# Nanobody substitutions against a GNAT family acetyltransferase

The target is a GNAT family acetyltransferase from Bacteroidota.

Target sequence: MDIEQINEEKKGLFKAVEDGKVAGEMTYVWAGPDKLIIDHTEVSPDFSGKGVGKKLVLEAVQYARAKRVKILPLCPFAKSVFDKNPDLQDVLF

Starting nanobody, numbered sequentially: QVKLQESGGGLVQPGGSLRLSCASSVPLSKFNLVGWYRQAPGKQRELVAGIMSGGRGLYADSVKGRFTISRDDAKNTVFLQMNSLTTEDTAVYYCNAISKKDKRAVFYWGQGTQVTVSS

Predicted complex (target, then binder):
């Protein structure tokens, strides 16, 4: 499973792809240069139960650490991942 | 149509205080996050402070301990109390609100109010 990122000036997304098929997508918007708001996470029903949503959040966390950015999870799924994983609190806004 | 109206900006000496207000044309319960951005000359617009629908305040590190955000739902108004101001706080301050519409974040902006900290 490969996760790609498309980052634009005001928004972006992470997309999980497996066997040429989109397994899931997580969208975000920028709130200034150093704050990233995750607003939506969606996983294809064909890939349910495979941890795709968590992998998307972890990829965003890795990105945020590398860029010294903080994450505000407005998306309920993304918020639940941060709530259940205290080791991610270093990038939580 | 959502409208955000800032007030309370002005000229103040270093060490002084100002209180910014942002009045919303709709109930604040329509928003997930309401807050303040600022833009100093030659700099990018940055998030200064925000308040969540549940009342949790969020602050940029540069203002933590000096600024306090609050809300009055009966008046549809959000406030930013700014204490211990320095020249580095000089900027145009914009009220901002975020709601989720069709699963996406939608931003609403005020016109901005100038804050100038100068001796």
């Amino acid at each position: 499973m490969d996760i790609e990122q498309i980052n634009e000036e005001k928004k972006g997304l992470f997309k999980a792809v497996e066997d040429g098929k989109v397994a899931g997508e997580m969208t975000y918007v920028w709130a200034g240069p150093d704050k990233l708001i995750i607003d939506h996470t969606e996983v294809s029903p064909d890939f349910s139960g495979k941890g795709v949503g968590k992998k998307l959040v972890l990829e965003a966390v890795q990105y945020a650490r590398a860029k010294r950015v903080k994450i505000l999870p407005l998306c309920p799924f993304a918020k639940s991942v941060f709530d259940k994983n205290p080791d991610l609190q270093d990038v939580l806004f | 149509q959502v409208k955000l109206q800032e007030s309370g900006g002005g000229l103040v000496q270093p060490g002084g205080s100002l209180r910014l207000s942002c009045a919303s044309s709709v109930p604040l319960s329509k928003f997930n996050l309401v807050g303040w951005y600022r833009q100093a000359p030659g700099k990018q617009r940055e998030l200064v402070a925000g308040i969540m629908s549940g009342g949790r305040g969020l602050y940029a590190d540069s203002v933590k301990g000096r600024f306090t955000i609050s809300r009055d739902d009966a008046k549809n108004t959000v406030f930013l109390q700014m204490n211990s101001l320095t020249t580095e706080d000089t900027a145009v301050y914009y009220c901002n609100a975020i709601s989720k519409k069709d699963k996406r974040a939608v931003f609403y902006w005020g016109q901005g109010t100038q804050v100038t900290v100068s001796s």

Every structure and outcome here is computed, and none rests on a binding measurement.

## The three CDR loops

The first mutant carries p.Asn32Glu in CDR1 and p.Leu58Lys in CDR2, and it comes out behind the starting sequence in the prediction. Glu32 rests against target Leu74, as asparagine does. Lys58 gives up leucine's packing on target Leu72 and hydrogen-bonds to the backbone of target Phe93, while binder Arg56 loses its own bond there. Trading nonpolar contact for charge may be the cost, but either substitution could be responsible.

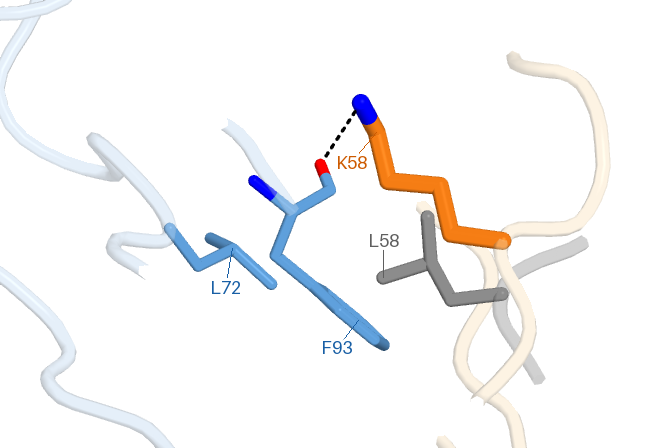
Binder p.Leu58Lys beside target Leu72 and Phe93, with the old side chain gray, the new one orange and target residues blue. In every panel, a dashed line is a polar contact in that particular model; the text follows the consensus of the predictions, so the two can differ.

With p.Leu58Phe in CDR2 and p.Lys100Leu in CDR3, the modelled interaction gets stronger. Phe58 lays a broader nonpolar surface on the same target residues, Leu72 and Phe93. Leu100 drops lysine's hydrogen bond to the target's Asp39 backbone but packs against Asp39 and Leu74. In the framework, Glu46 gains a salt bridge to target Lys35, despite nearing the like-charged Asp34, and Leu47 forms a backbone hydrogen bond with target Ala31. These gains apparently outweigh losses at binder Arg56 and Ala105. Both substitutions enter the parent sequence, the best design so far.

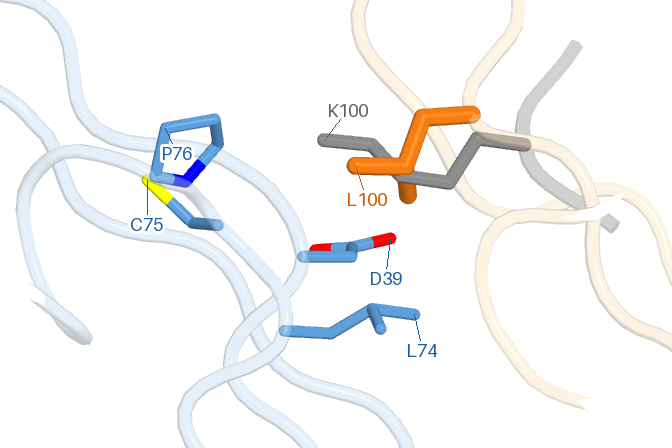
Binder p.Lys100Leu with target Asp39, Leu74, Cys75 and Pro76.

Combining p.Met52Leu in CDR2 with p.Lys101Ile in CDR3 puts the mutant behind in the prediction. Flexible Met52 grazes target Leu72, Pro73, Leu74 and Lys79, whereas the shorter, branched leucine brushes only Leu74. Position 101 has no lasting target contact in either form. Reduced reach may matter, along with the loss of binder Glu46's salt bridge.

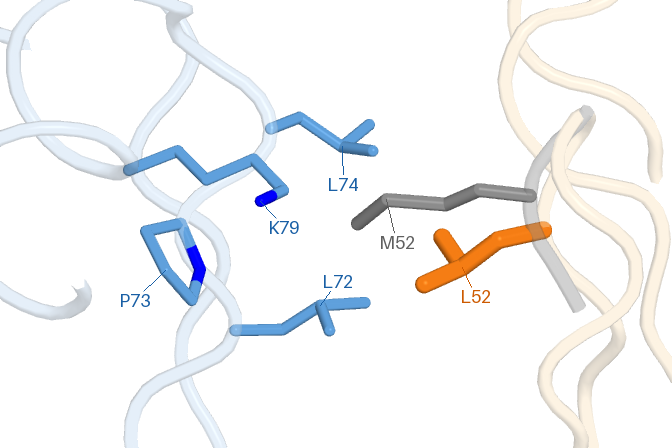
Binder p.Met52Leu with target Leu72, Pro73, Leu74 and Lys79.

For p.Leu33Phe in CDR1 with p.Arg104Thr in CDR3, the modelled interaction is much weaker. Phe33 packs on target Leu72 and Leu74, which leucine only skims, while Thr104 loses arginine's faint contact with target Asp39. Binder Glu46's salt bridge disappears, as does the backbone hydrogen bond from binder Ala105 to Asp39. Extra local packing may thus come at the expense of the wider fit.

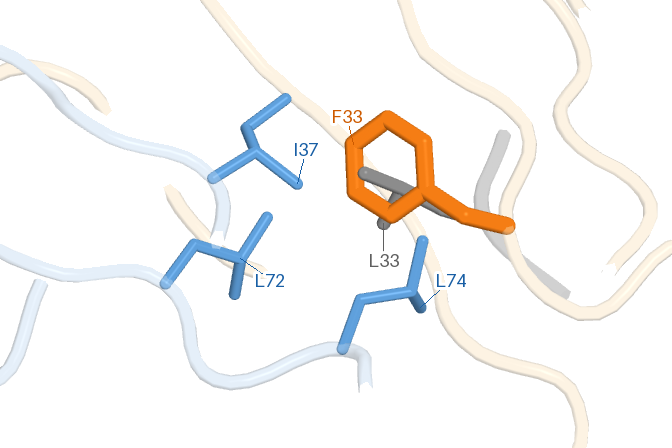
Binder p.Leu33Phe with target Ile37, Leu72 and Leu74.

The next mutant, p.Leu33Ser in CDR1 with p.Phe58Trp in CDR2, falls far behind in the prediction. It has no reliable docked arrangement, so its contacts cannot be read. Both parental side chains meet target Leu72, and making one small and polar while enlarging the other plausibly disturbs that nonpolar fit.

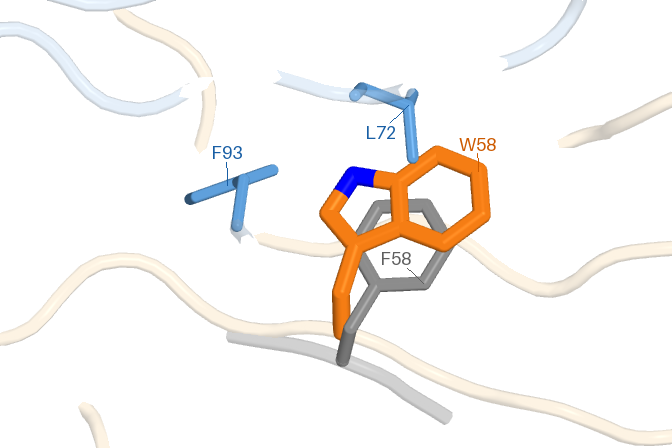
Binder p.Phe58Trp, overlaid on the parent's pose, with target Leu72 and Phe93.

## CDR3 and the surface around target Asp39

Two CDR3 substitutions, p.Leu100Gln and p.Arg104His, make the modelled interaction much weaker. Gln100 keeps the contact with target Leu74 and replaces leucine's packing on Asp39 with a hydrogen bond to its backbone. His104 grazes that aspartate, as arginine does. The contacts explain little, although lost nonpolar surface and reduced positive charge near an acid are both candidates.

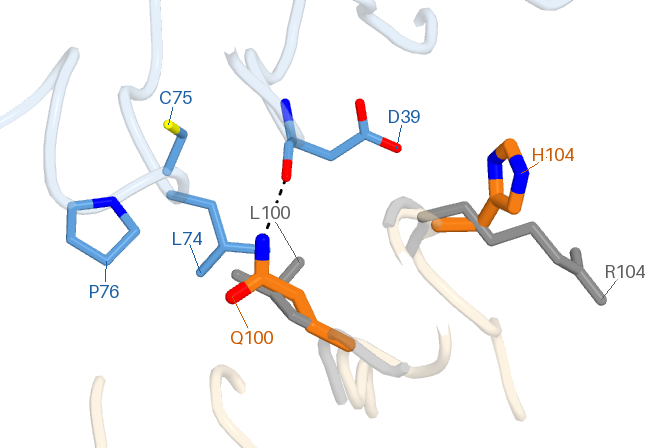
Binder p.Leu100Gln and p.Arg104His with target Asp39, Leu74, Cys75 and Pro76.

Also in CDR3, p.Leu100Asn with p.Ala105Arg comes out far behind in the prediction, and no dependable complex emerges. Asparagine is a polar replacement for the leucine lying on target Asp39 and Leu74. Ala105 sits close enough to Asp39 to hydrogen-bond through its backbone, so arginine may be too large there despite its complementary charge.

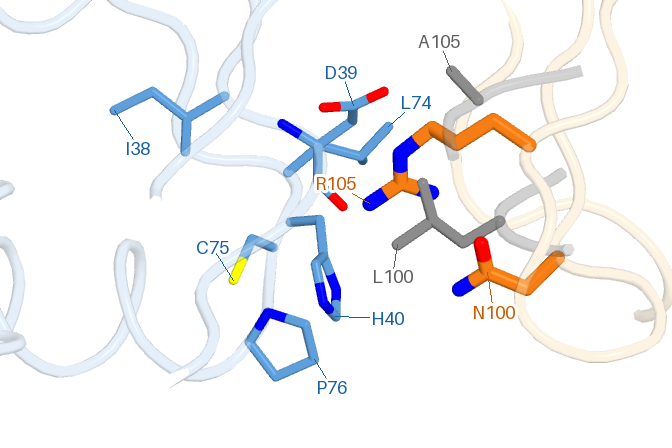
Binder p.Ala105Arg and p.Leu100Asn, overlaid on the parent's pose, with target Ile38, Asp39, His40 and Leu74.

The modelled interaction also weakens sharply with p.Leu33Val in CDR1 and p.Ala105Met in CDR3. The binder's placement is again uncertain. Valine shortens a side chain that only just reaches target Leu72 and Leu74, and methionine adds bulk against target Asp39. Since methionine is uncharged, size is a possible common problem at position 105.

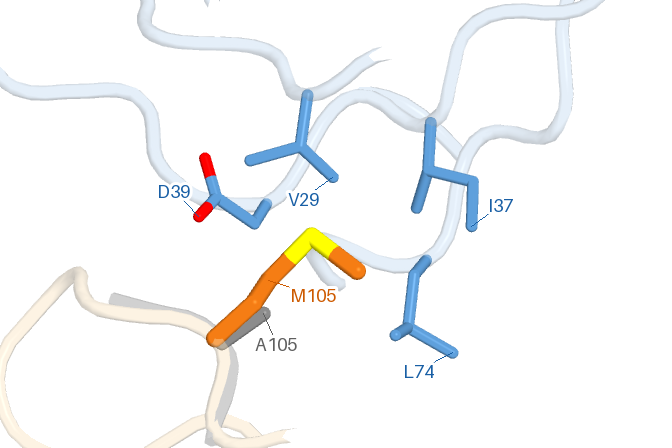
Binder p.Ala105Met, overlaid on the parent's pose, with target Val29, Ile37, Asp39 and Leu74.

Introducing p.Leu33Trp in CDR1 and p.Arg104Tyr in CDR3 leaves the mutant far behind in the prediction. No trustworthy pose shows where the rings go, and the parental residues only brush target Leu72, Leu74 and Asp39. Both larger and smaller replacements of Leu33 have now fared poorly, suggesting a role in shaping the binder, though each came with another substitution.

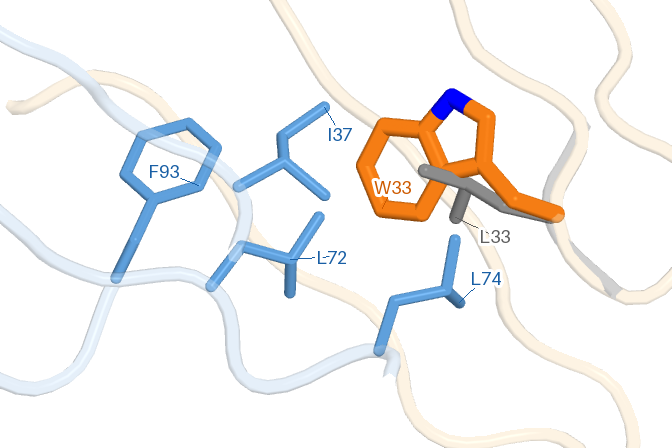
Binder p.Leu33Trp, overlaid on the parent's pose, with target Ile37, Leu72, Leu74 and Phe93.

## CDR2 and CDR3 across the target's Leu72–Phe93 surface

With p.Gly54Glu in CDR2 and p.Ile98Thr in CDR3, the mutant comes out far ahead in the prediction. Gly54 has no stable target contact, but glutamate just reaches the oppositely charged target Lys79. Thr98 only grazes target Leu74, where isoleucine packs, and binder Arg56 regains its hydrogen bond to the target's Phe93 backbone. Charge attraction and relief of crowding may both help, although the contact changes are modest for so large a gain. Both substitutions join the parent sequence.

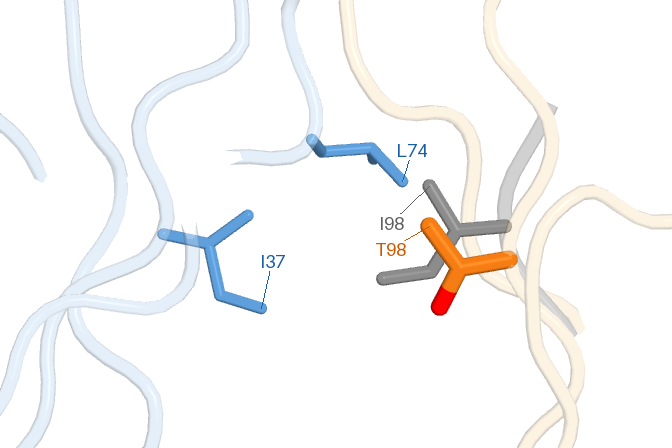
Binder p.Ile98Thr with target Ile37 and Leu74.

Pairing p.Phe58Trp in CDR2 with p.Lys103Tyr in CDR3 makes the modelled interaction much weaker. Trp58 extends phenylalanine's contacts with target Leu72 and Phe93 to Pro73 and Leu92, but binder Arg56 loses its hydrogen bond. Tyr103 packs on target His40 as lysine does, without the positive charge. The larger ring at position 58 may displace its neighbor, though the tyrosine could also account for the decline.

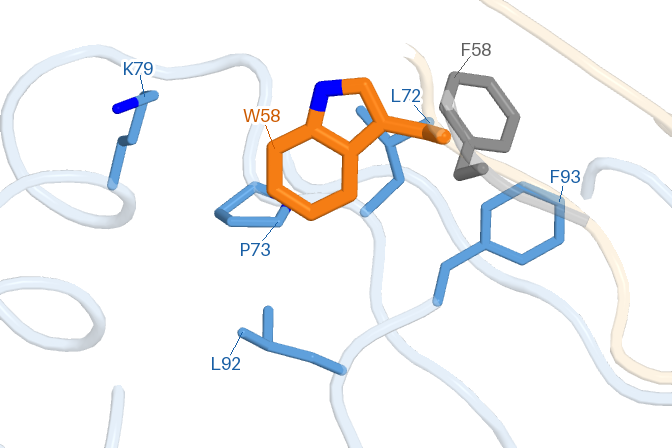
Binder p.Phe58Trp with target Leu72, Pro73, Leu92 and Phe93.

The CDR3 mutant p.Lys103Arg with p.Ala105Arg lands far behind in the prediction. It yields no convincing pose. Arg103 preserves the charge of the lysine beside target His40, so suspicion falls mainly on Arg105 crowding target Asp39. Every mutant that enlarges Ala105 has lacked a reliable pose, although none changes that position alone.

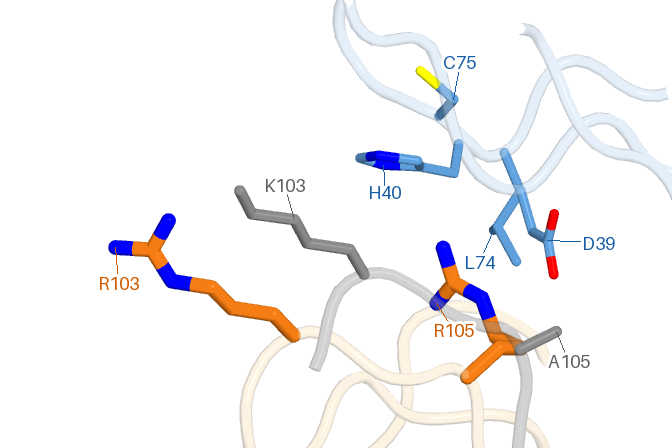
Binder p.Ala105Arg and p.Lys103Arg, overlaid on the parent's pose, with target Asp39, His40, Leu74 and Cys75.

The reversion p.Phe58Leu in CDR2, together with p.Leu100Asn in CDR3, weakens the modelled interaction. Leu58 still meets target Leu72 and Phe93, though with a smaller side chain. Asn100 leaves target Asp39 and Leu74 for Pro76. Reduced nonpolar coverage is a reasonable explanation. Asn100 permits a pose here, adding to the suspicion that Arg105 disrupted the earlier mutant carrying both.

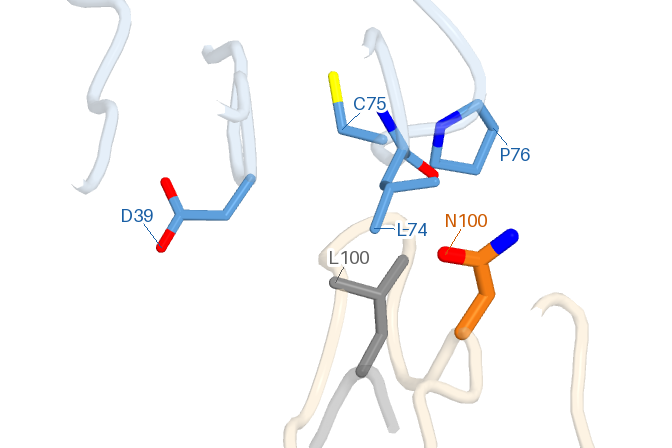
Binder p.Leu100Asn with target Asp39, Leu74, Cys75 and Pro76.

Next, p.Gly57Leu in CDR2 and p.Ser99Val in CDR3 move the mutant ahead in the prediction. Neither position holds a persistent target contact before or after. Nearby, binder Met52 now packs on target Leu74, Glu54 on Lys79 and Arg56 on Leu92, while binder Asn32 leaves Leu74. The effect is presumably indirect, since replacing glycine and adding a branched side chain can restrict loop movement. The parent sequence takes both substitutions.

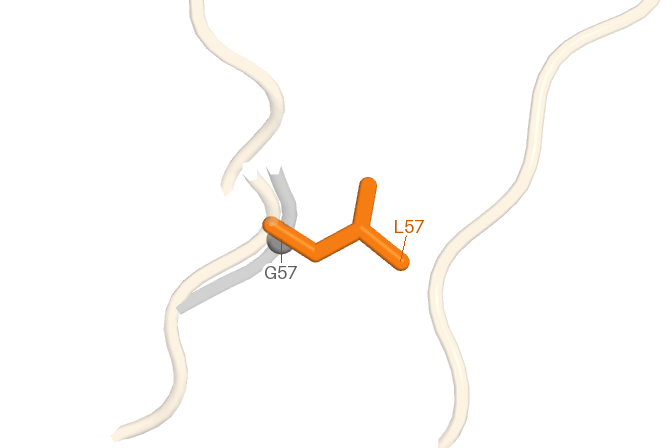
Binder p.Gly57Leu, with no target residue near enough to be drawn.

In CDR2, p.Phe58Lys with p.Tyr59Arg comes out about level with the parent sequence in the prediction. Lys58 again abandons target Leu72 and hydrogen-bonds to the Phe93 backbone, while binder Arg56 loses that bond and its packing on target Leu92. Arg59, like tyrosine, only brushes Phe93. New packing by binder Asn32 and Leu33 on target Leu74, and by Met52 on Lys79, may compensate. An aromatic ring at position 58 therefore seems dispensable in this setting, but the parent sequence stays unchanged.

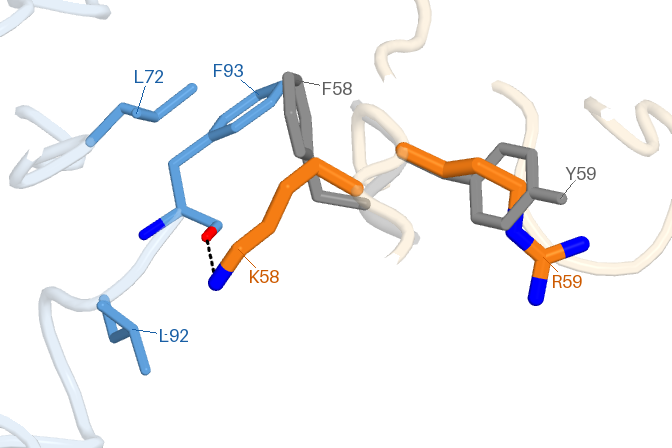
Binder p.Phe58Lys and p.Tyr59Arg with target Leu72, Leu92 and Phe93.

When p.Tyr59Arg in CDR2 accompanies p.Thr98Phe in CDR3, the modelled interaction gets much weaker. Arg59 remains at the fringe of target Phe93. Phe98 packs on target Val29, Ile37 and Leu74, where threonine only skims Leu74, but binder Ala105 loses its backbone hydrogen bond to target Asp39. As the preceding mutant tolerates Arg59, the ring is the likelier cause, perhaps by wedging CDR3 out of position.

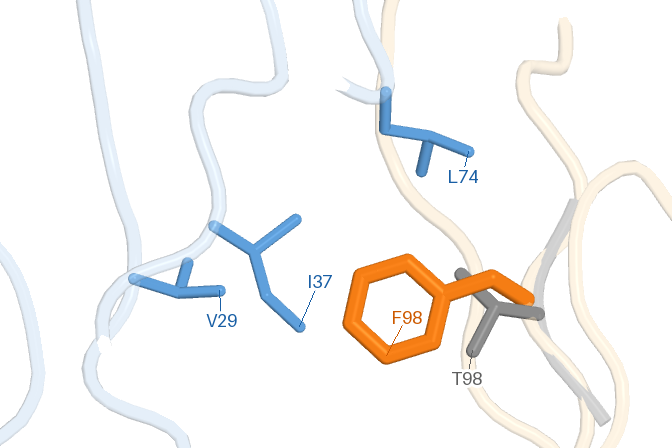
Binder p.Thr98Phe with target Val29, Ile37 and Leu74.

The mutant with p.Glu54Lys in CDR2 and p.Leu100Pro in CDR3 drops far behind in the prediction. Glu54 forms a salt bridge with target Lys79 in the parent sequence, whereas the like-charged Lys54 makes no lasting contact. Pro100 leaves target Asp39 and Leu74 and only grazes Pro76. Binder Glu46 also loses its salt bridge, and new CDR1 contacts with Leu74 do not make up the difference. Charge repulsion and proline's constrained backbone could each contribute.

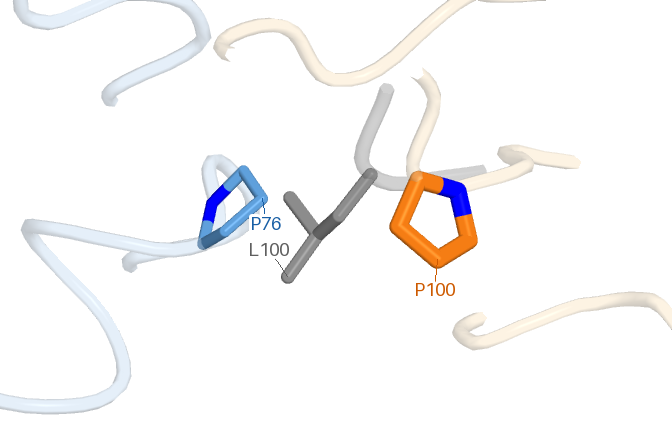
Binder p.Leu100Pro near target Pro76, with the parent overlaid on the mutant's pose.

## The complete interface

The best design carries p.Gly54Glu, p.Gly57Leu, p.Leu58Phe, p.Ile98Thr, p.Ser99Val and p.Lys100Leu. It comes out far ahead of the starting sequence in the prediction, with a confidently modelled interface.

Final sequence: QVKLQESGGGLVQPGGSLRLSCASSVPLSKFNLVGWYRQAPGKQRELVAGIMSEGRLFYADSVKGRFTISRDDAKNTVFLQMNSLTTEDTAVYYCNATVLKDKRAVFYWGQGTQVTVSS

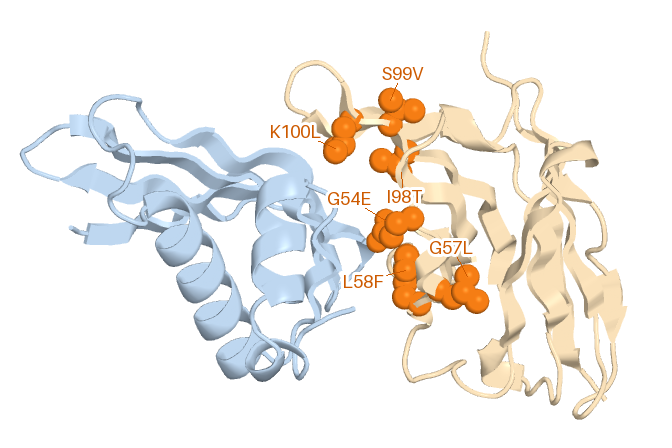
The final complex, with the target pale blue, the binder pale orange and side chains that differ from the start as orange spheres.

The predictions favor moderately sized nonpolar side chains over the target's Leu72, Leu74 and Phe93, supplied by binder Leu33, Met52, Phe58 and Leu100, although lysine at position 58 can be tolerated. Around this patch they favor complementary charges, pairing binder Glu54 with target Lys79, Glu46 with Lys35 and Lys103 with Glu42. Binder Arg56 bonds to the target's Phe93 backbone, while binder Tyr37, Gln44, Leu47 and Phe107 cover the target's Val29–Pro33 stretch.

Small residues at binder positions 98 and 105 appear to preserve the backbone hydrogen bond to target Asp39, and Leu57 and Val99 may support the loops indirectly. The predictions disfavor mutants with added bulk at 98 or 105, tryptophan at 58, lysine at 54, a polar residue or proline at 100, or a replacement for Leu33 or Arg104. Because all substitutions come in pairs, these individual preferences remain inferences. On this target, added packing is a poor bargain in the prediction when it costs the surrounding hydrogen bonds and salt bridges.